Scientist: Which surface of the target does the binder cover?

Colleague: The target is a bacterial GxxExxY protein, and the modelled site spans one face of a helix, the loop before it and a strand near the C-terminus. All structures and binding outcomes here are computational estimates, not measurements.

Scientist: The target sequence is: MSTGSLIHSEISKAIIGSAMTVLNTLKPGLSEKAYENALVIELRKRGHQVNQQKRHDVFYDGILIDTLIPDMIVDELVIADPKVKDDFTPTDQAQVIGYLAISGLKLALLLNFKHADLQWKRVVR

The starting nanobody is: QVQLVESGGGLVQAGGSLRLSCAASRSVDSIYFMGWYRQAPGKQRELVADIKNDGETEYADSVKGRFTIARDNAKNTAYLQMNSLKPEDTAVYYCNALLGGPSAELLWGQGTQVTVSS

Folding the sequences together gives this model.
């Protein structure tokens, strides 16, 4: 659904701006977890609710078969998924689509901290 | 302090056109996004159109084919050409921009009223 790329646009711009600030402050070269933690701090400082590492159980016929743990959920609406890698891949998109399906959310942001300038991609279910 | 200055709103008959402008009050190094949101009475604010620094655009389904967003990076200005206006386009229109720099900052304009009469 192409209209979903406009969904939650205010929150997504706030997340991207916070991630840019994190990258500009810390520079490339740290672990993915370091950027994740810094982004949570920055988002909370800007007044956002952030649920980091929230567990989402997956059931089939009432039986627990898996648990998915997105890095963070911002304002209960948008998944933010920090990465440190050369480029985004179809596997990265498939992973966050899975998170969206289980969480019931409609928008995820892939955020790449590998390079001097932030790369980001909106993924809509 | 950098401000976004909006212009071009007003009253127009259905089927008419308006062009909104949004300019930074002074020069800035870069703007990653410029966009337009609108809020009608009793409704949530919604994105209308957005344009990235590379020229990539996005539109709400309700305005596709009728509205065109453009930007002049040299002037740090965005334009929203609104054609075939309908009464349901009546709203306060807000410009918004994500500035680059050491601390990326999301700015909002003060809003401009667009009223479309039948």
């Amino acid at each position: 659904m192409s209209t979903g790329s406009l969904i939650h646009s205010e929150i997504s711009k706030a997340i991207i701006g916070s991630a840019m600030t994190v990258l500009n402050t810390l520079k490339p070269g740290l672990s993915e977890k370091a950027y994740e933690n810094a982004l949570v701090i920055e988002l909370r400082k800007r007044g956002h609710q952030v649920n980091q590492q929230k567990r989402h159980d997956v059931f089939y016929d009432g039986i627990l078969i898996d648990t998915l743990i997105p890095d963070m959920i911002v304002d209960e609406l948008v998944i933010a998924d920090p990465k440190v890698k050369d480029d985004f891949t179809p596997t990265d998109q498939a992973q966050v689509i899975g998170y969206l399906a289980i969480s019931g959310l409609k928008l995820a942001l892939l955020l790449n901290f590998k390079h001097a300038d932030l790369q980001w991609k909106r993924v809509v279910r | 302090q950098v401000q976004l200055v909006e212009s071009g709103g007003g009253l127009v008959q259905a089927g008419g056109s308006l062009r909104l402008s949004c300019a930074a009050s002074r020069s800035v190094d870069s703007i990653y996004f410029m966009g337009w949101y609108r809020q009608a009475p009793g409704k949530q604010r919604e994105l209308v159109a957005d344009i990235k620094n590379d020229g990539e655009t996005e539109y709400a389904d309700s305005v596709k084919g009728r509205f065109t967003i453009a930007r002049d990076n040299a002037k740090n200005t965005a334009y929203l050409q609104m054609n075939s206006l309908k009464p349901e386009d009546t709203a306060v229109y807000y410009c918004n921009a994500l500035l680059g720099g050491p601390s990326a900052e999301l700015l909002w304009g003060q809003g401009t009223q667009v009223t479309v009469s039948s």

With both chains numbered sequentially, rather than by an antibody scheme, what does Tyr32Gln in the binder's CDR1 do?

Colleague: Computed binding goes down. Neither the starting nanobody nor this variant has a reliably predicted placement, so contacts cannot explain it. The start remains the template, the best design so far.

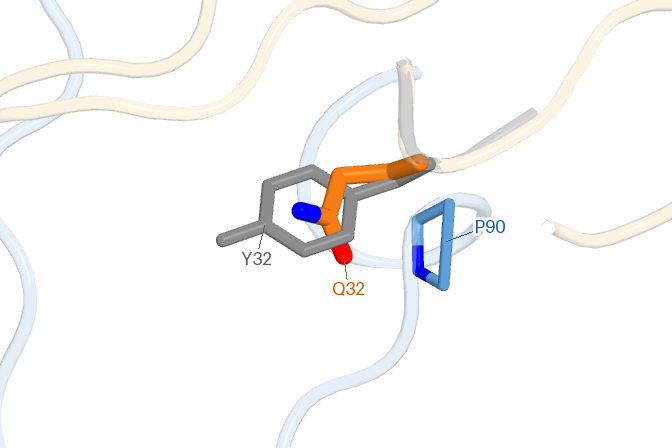
Tyr32Gln, with the old side chain gray, the new one orange and target Pro90 blue. Only one of the repeated predictions is pictured each time, with dashes for its possible hydrogen bonds; some don't hold up in repeat predictions, and the text doesn't count them.

Scientist: And Lys52Leu, in CDR2?

Colleague: It underperforms the template in silico. A positive charge gives way to a hydrophobic side chain, and the binding mode stays uncertain.

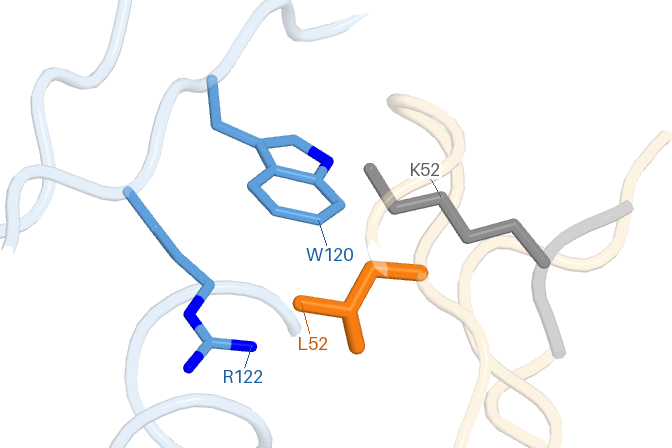
Lys52Leu with target Trp120 and Arg122.

Scientist: What about Ser103Gly, in CDR3?

Colleague: That is computed to be unfavorable. Glycine removes a hydroxyl and loosens the backbone, but there is no dependable interface to interpret.

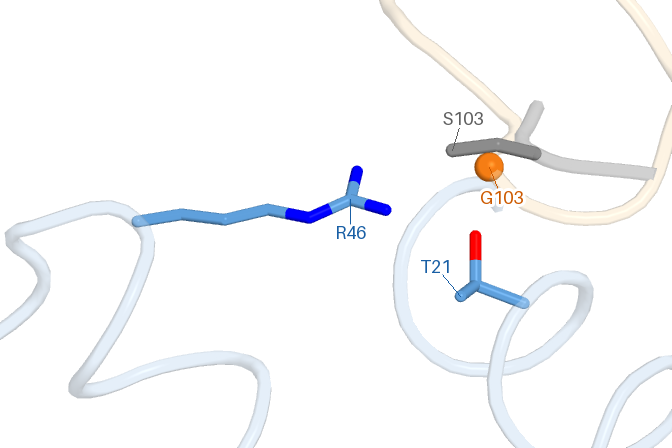
Ser103Gly with target Thr21 and Arg46.

Scientist: Leu106Gly, further along that loop?

Colleague: Computed binding falls. A hydrophobic side chain is lost, though what it touches in this template is unclear.

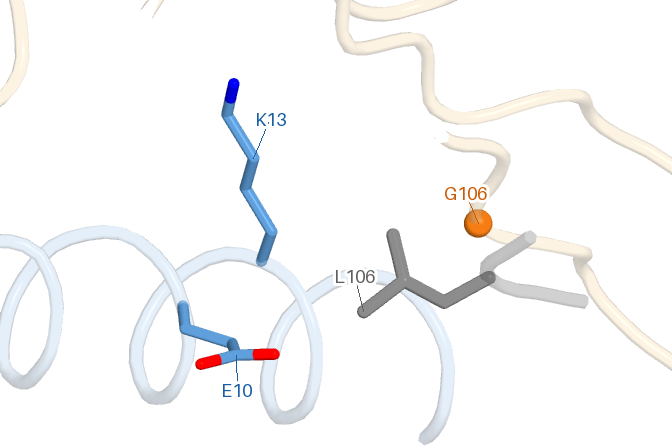
Leu106Gly with target Glu10 and Lys13.

Scientist: How does Gly35Asp+Glu58Tyr fare?

Colleague: It underperforms in silico. CDR1 gains an acid while CDR2 trades one for an aromatic ring. The placement remains unresolved, and the two effects cannot be separated.

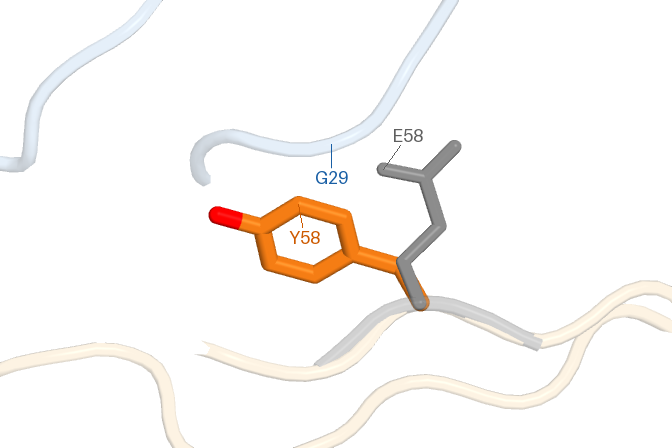
Glu58Tyr with target Gly29.

Scientist: And Gly35Glu alone?

Colleague: This too is computed to be unfavorable, with no trustworthy contacts to say why. The template is still the starting sequence.

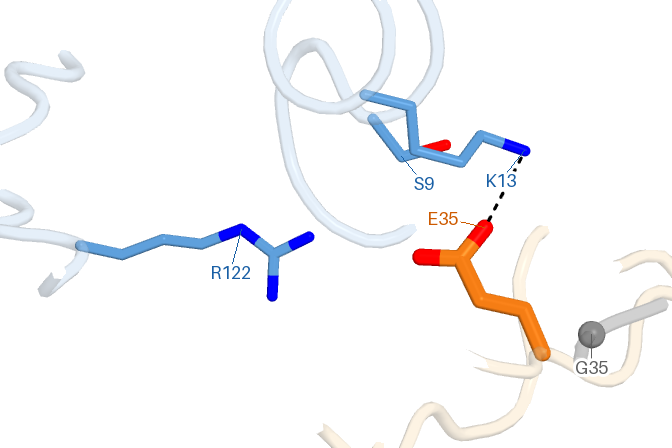
Gly35Glu with target Ser9, Lys13 and Arg122.

Scientist: What happens with Lys52Asp+Gly100Asn, in CDR2 and CDR3?

Colleague: Computed binding goes up, and this variant becomes the template. The nanobody now takes a well-defined position, with its Asp52 against target Leu6, while its Asn100 makes no consistent contact. Reversing the charge may suit a site bearing the target's Lys13 and Arg122, but neither mutation can be credited alone.

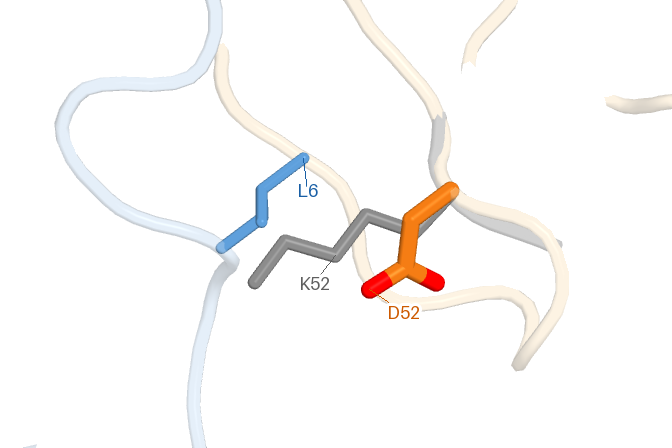
Lys52Asp with target Leu6.

Scientist: On that template, what does Thr57Ser+Ser103Lys do?

Colleague: Computed binding drops sharply. In the template, CDR2's Thr57 shares a backbone-to-backbone hydrogen bond with target Leu6, and binder Ser103 just grazes target Asn24. The variant loses its defined placement. Serine might support that backbone less well, or lysine might be unwelcome near a basic site.

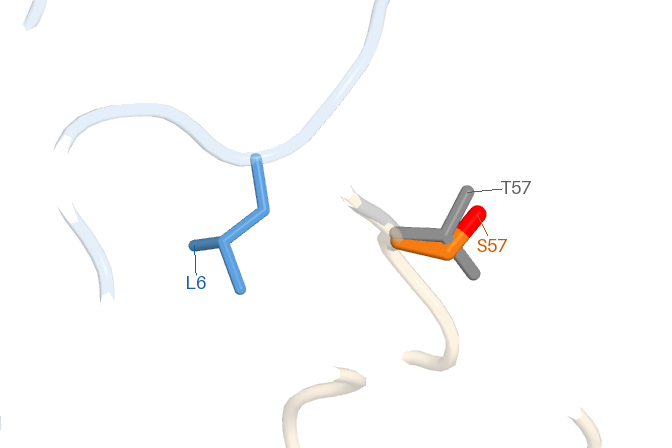
Thr57Ser with target Leu6.

Scientist: And Glu58Val?

Colleague: It is computed to be strongly unfavorable. Binder Glu58 lies against target Leu6 and Ile7 and hydrogen-bonds to both the backbone and side chain of Ser9. Valine's short, nonpolar side chain cannot make those bonds, which probably explains why no reliable complex is predicted.

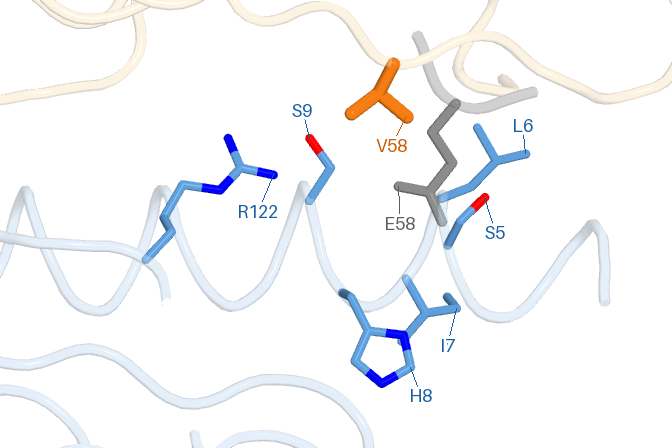
Glu58Val with target Ser5 through Ser9 and Arg122.

Scientist: What about Asp52Val+Glu58Tyr?

Colleague: That underperforms by a wide margin in silico. The binder gives up two acids, one touching target Leu6 and the other bonded to Ser9, and its position becomes uncertain. Tyrosine presumably cannot replace the glutamate's carboxylate, although the valine may share the blame.

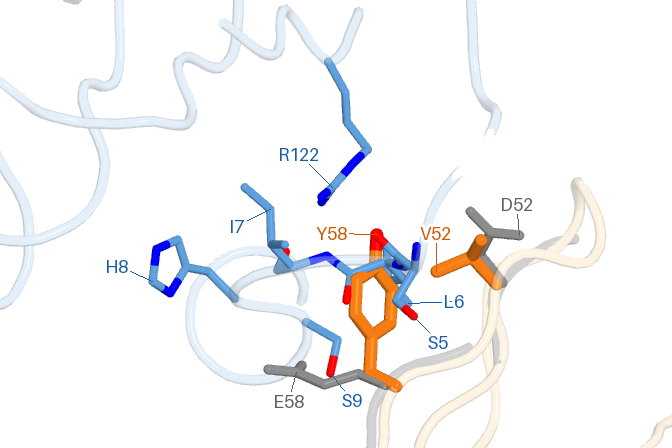
Asp52Val+Glu58Tyr with target Ser5 through Ser9 and Arg122.

Scientist: How about Gly35Ile?

Colleague: Computed binding goes down steeply. Binder Gly35 only brushes target Lys13, and with isoleucine there is no longer a clear binding mode. Since the variants with acids here also lose ground, the position may have little room for a side chain.

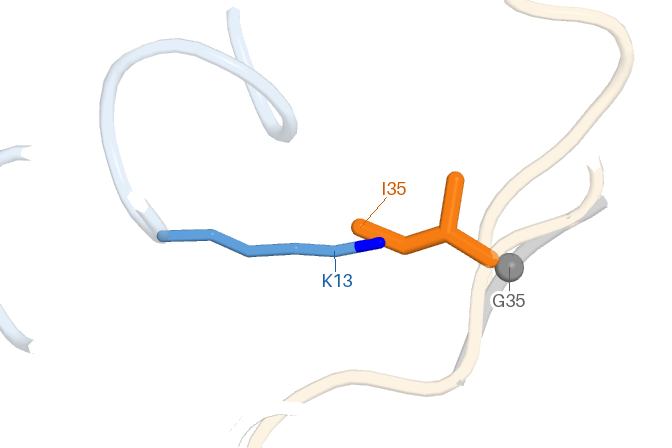
Gly35Ile with target Lys13.

Scientist: What does Ala104Trp do in CDR3?

Colleague: It is computed to be highly unfavorable. Binder Ala104 rests on Met20 of the target helix, whereas the variant has no settled placement. The large indole likely cannot fit where a methyl group does.

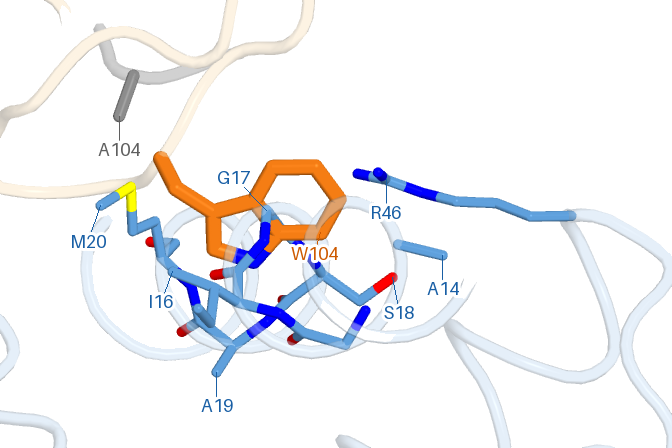
Ala104Trp with target Ala14 through Met20 and Arg46.

Scientist: And Ala104Gly?

Colleague: It outperforms the template in silico and is carried forward. Alanine's contact with target Met20 gives way to a hydrogen bond from the glycine backbone to target Arg46. The backbone of binder Ser103 also bonds to target Thr21, and binder Tyr32 gains contact with target Ile16. Together with the tryptophan result, this suggests that a small, flexible residue lets the loop settle against the helix.

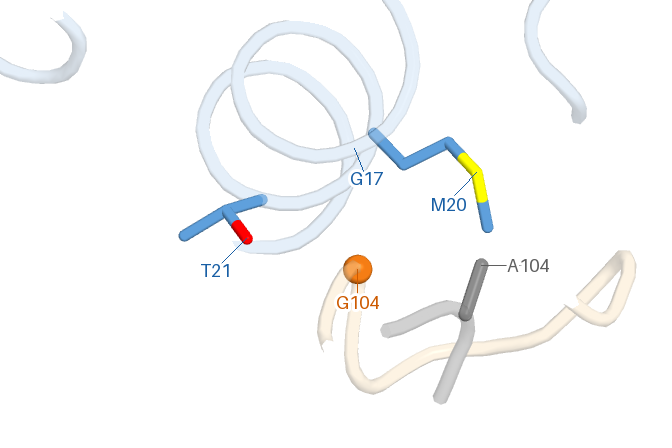
Ala104Gly with target Gly17, Met20 and Thr21.

Scientist: What about Phe33Asp, in CDR1?

Colleague: Computed binding rises, making this the new template. Phenylalanine lies against target Leu6, Lys13, Ile16 and Trp120. Aspartate keeps the Lys13 contact, adds a backbone hydrogen bond to it and forms a salt bridge with target Arg122.

Elsewhere, binder Asp50 now meets target Lys13, and binder Asn100 touches target Met20 and bonds to the backbone of Leu118. In exchange, binder Tyr32 leaves target Ile16 and Met20, and binder Ser103 loses its bond to Thr21. Charge pairing and the rearranged contacts seem to outweigh the lost aromatic packing.

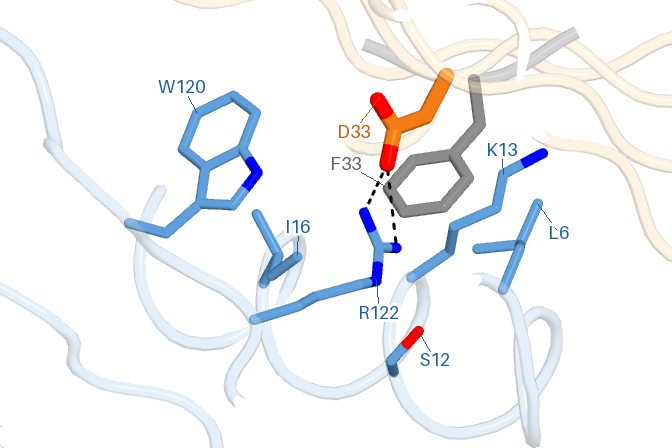
Phe33Asp with target Leu6, Ser12, Lys13, Ile16, Trp120 and Arg122.

Scientist: And Ile51Gly+Leu98Val, in CDR2 and CDR3?

Colleague: The pair underperforms in silico, so the template stands. Binder position 51 skims target Leu6 either way. Binder Leu98 reaches target Lys13, Ile16, Met20 and Trp120, while the shorter valine keeps only Lys13 and Met20. Hydrogen bonds from binder Asn100 to target Leu118 and from binder Gly104 to target Asn24 also disappear.

Binder Tyr37 gains bonds to target Ser9 and Glu10, and binder Tyr32 returns to Met20, apparently without compensating. Reduced hydrophobic contact is a plausible cause, but glycine at 51 could also unsettle CDR2.

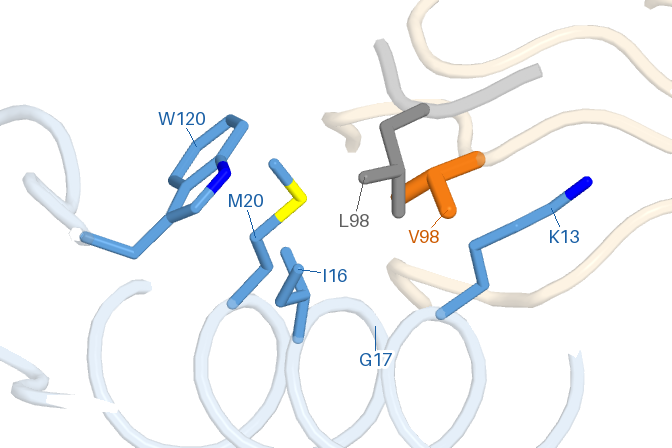
Leu98Val with target Lys13, Ile16, Gly17, Met20 and Trp120.

Scientist: Which design comes out best overall?

Colleague: The one carrying Phe33Asp+Lys52Asp+Gly100Asn+Ala104Gly. It far outperforms the start in silico, and its interface is predicted with confidence.

Its sequence is: QVQLVESGGGLVQAGGSLRLSCAASRSVDSIYDMGWYRQAPGKQRELVADIDNDGETEYADSVKGRFTIARDNAKNTAYLQMNSLKPEDTAVYYCNALLNGPSGELLWGQGTQVTVSS

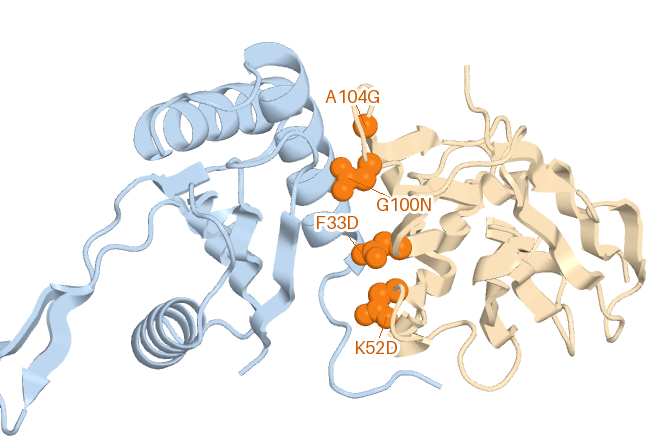
The whole final complex, with the target pale blue, the binder pale orange and side chains that differ from the start as orange spheres.

Scientist: So what does this target want from a binder?

Colleague: The predictions favor acids facing its basic and polar groups. Binder Asp33 pairs with target Arg122, binder Asp50 with target Lys13, and binder Glu58 hydrogen-bonds to target Ser9 and the backbone of His8. Beside these, they favor a hydrophobic side chain with leucine's reach at binder position 98, covering target Ile16, Met20 and Trp120.

Further along CDR3, Asn100 bonds to the target's Leu118 backbone, while the backbones of binder Gly101, Pro102 and Gly104 all engage target Asn24. The predictions argue against adding bulk at binder positions 35 and 104, against removing the carboxylate at 58 and, less certainly, against shortening Leu98.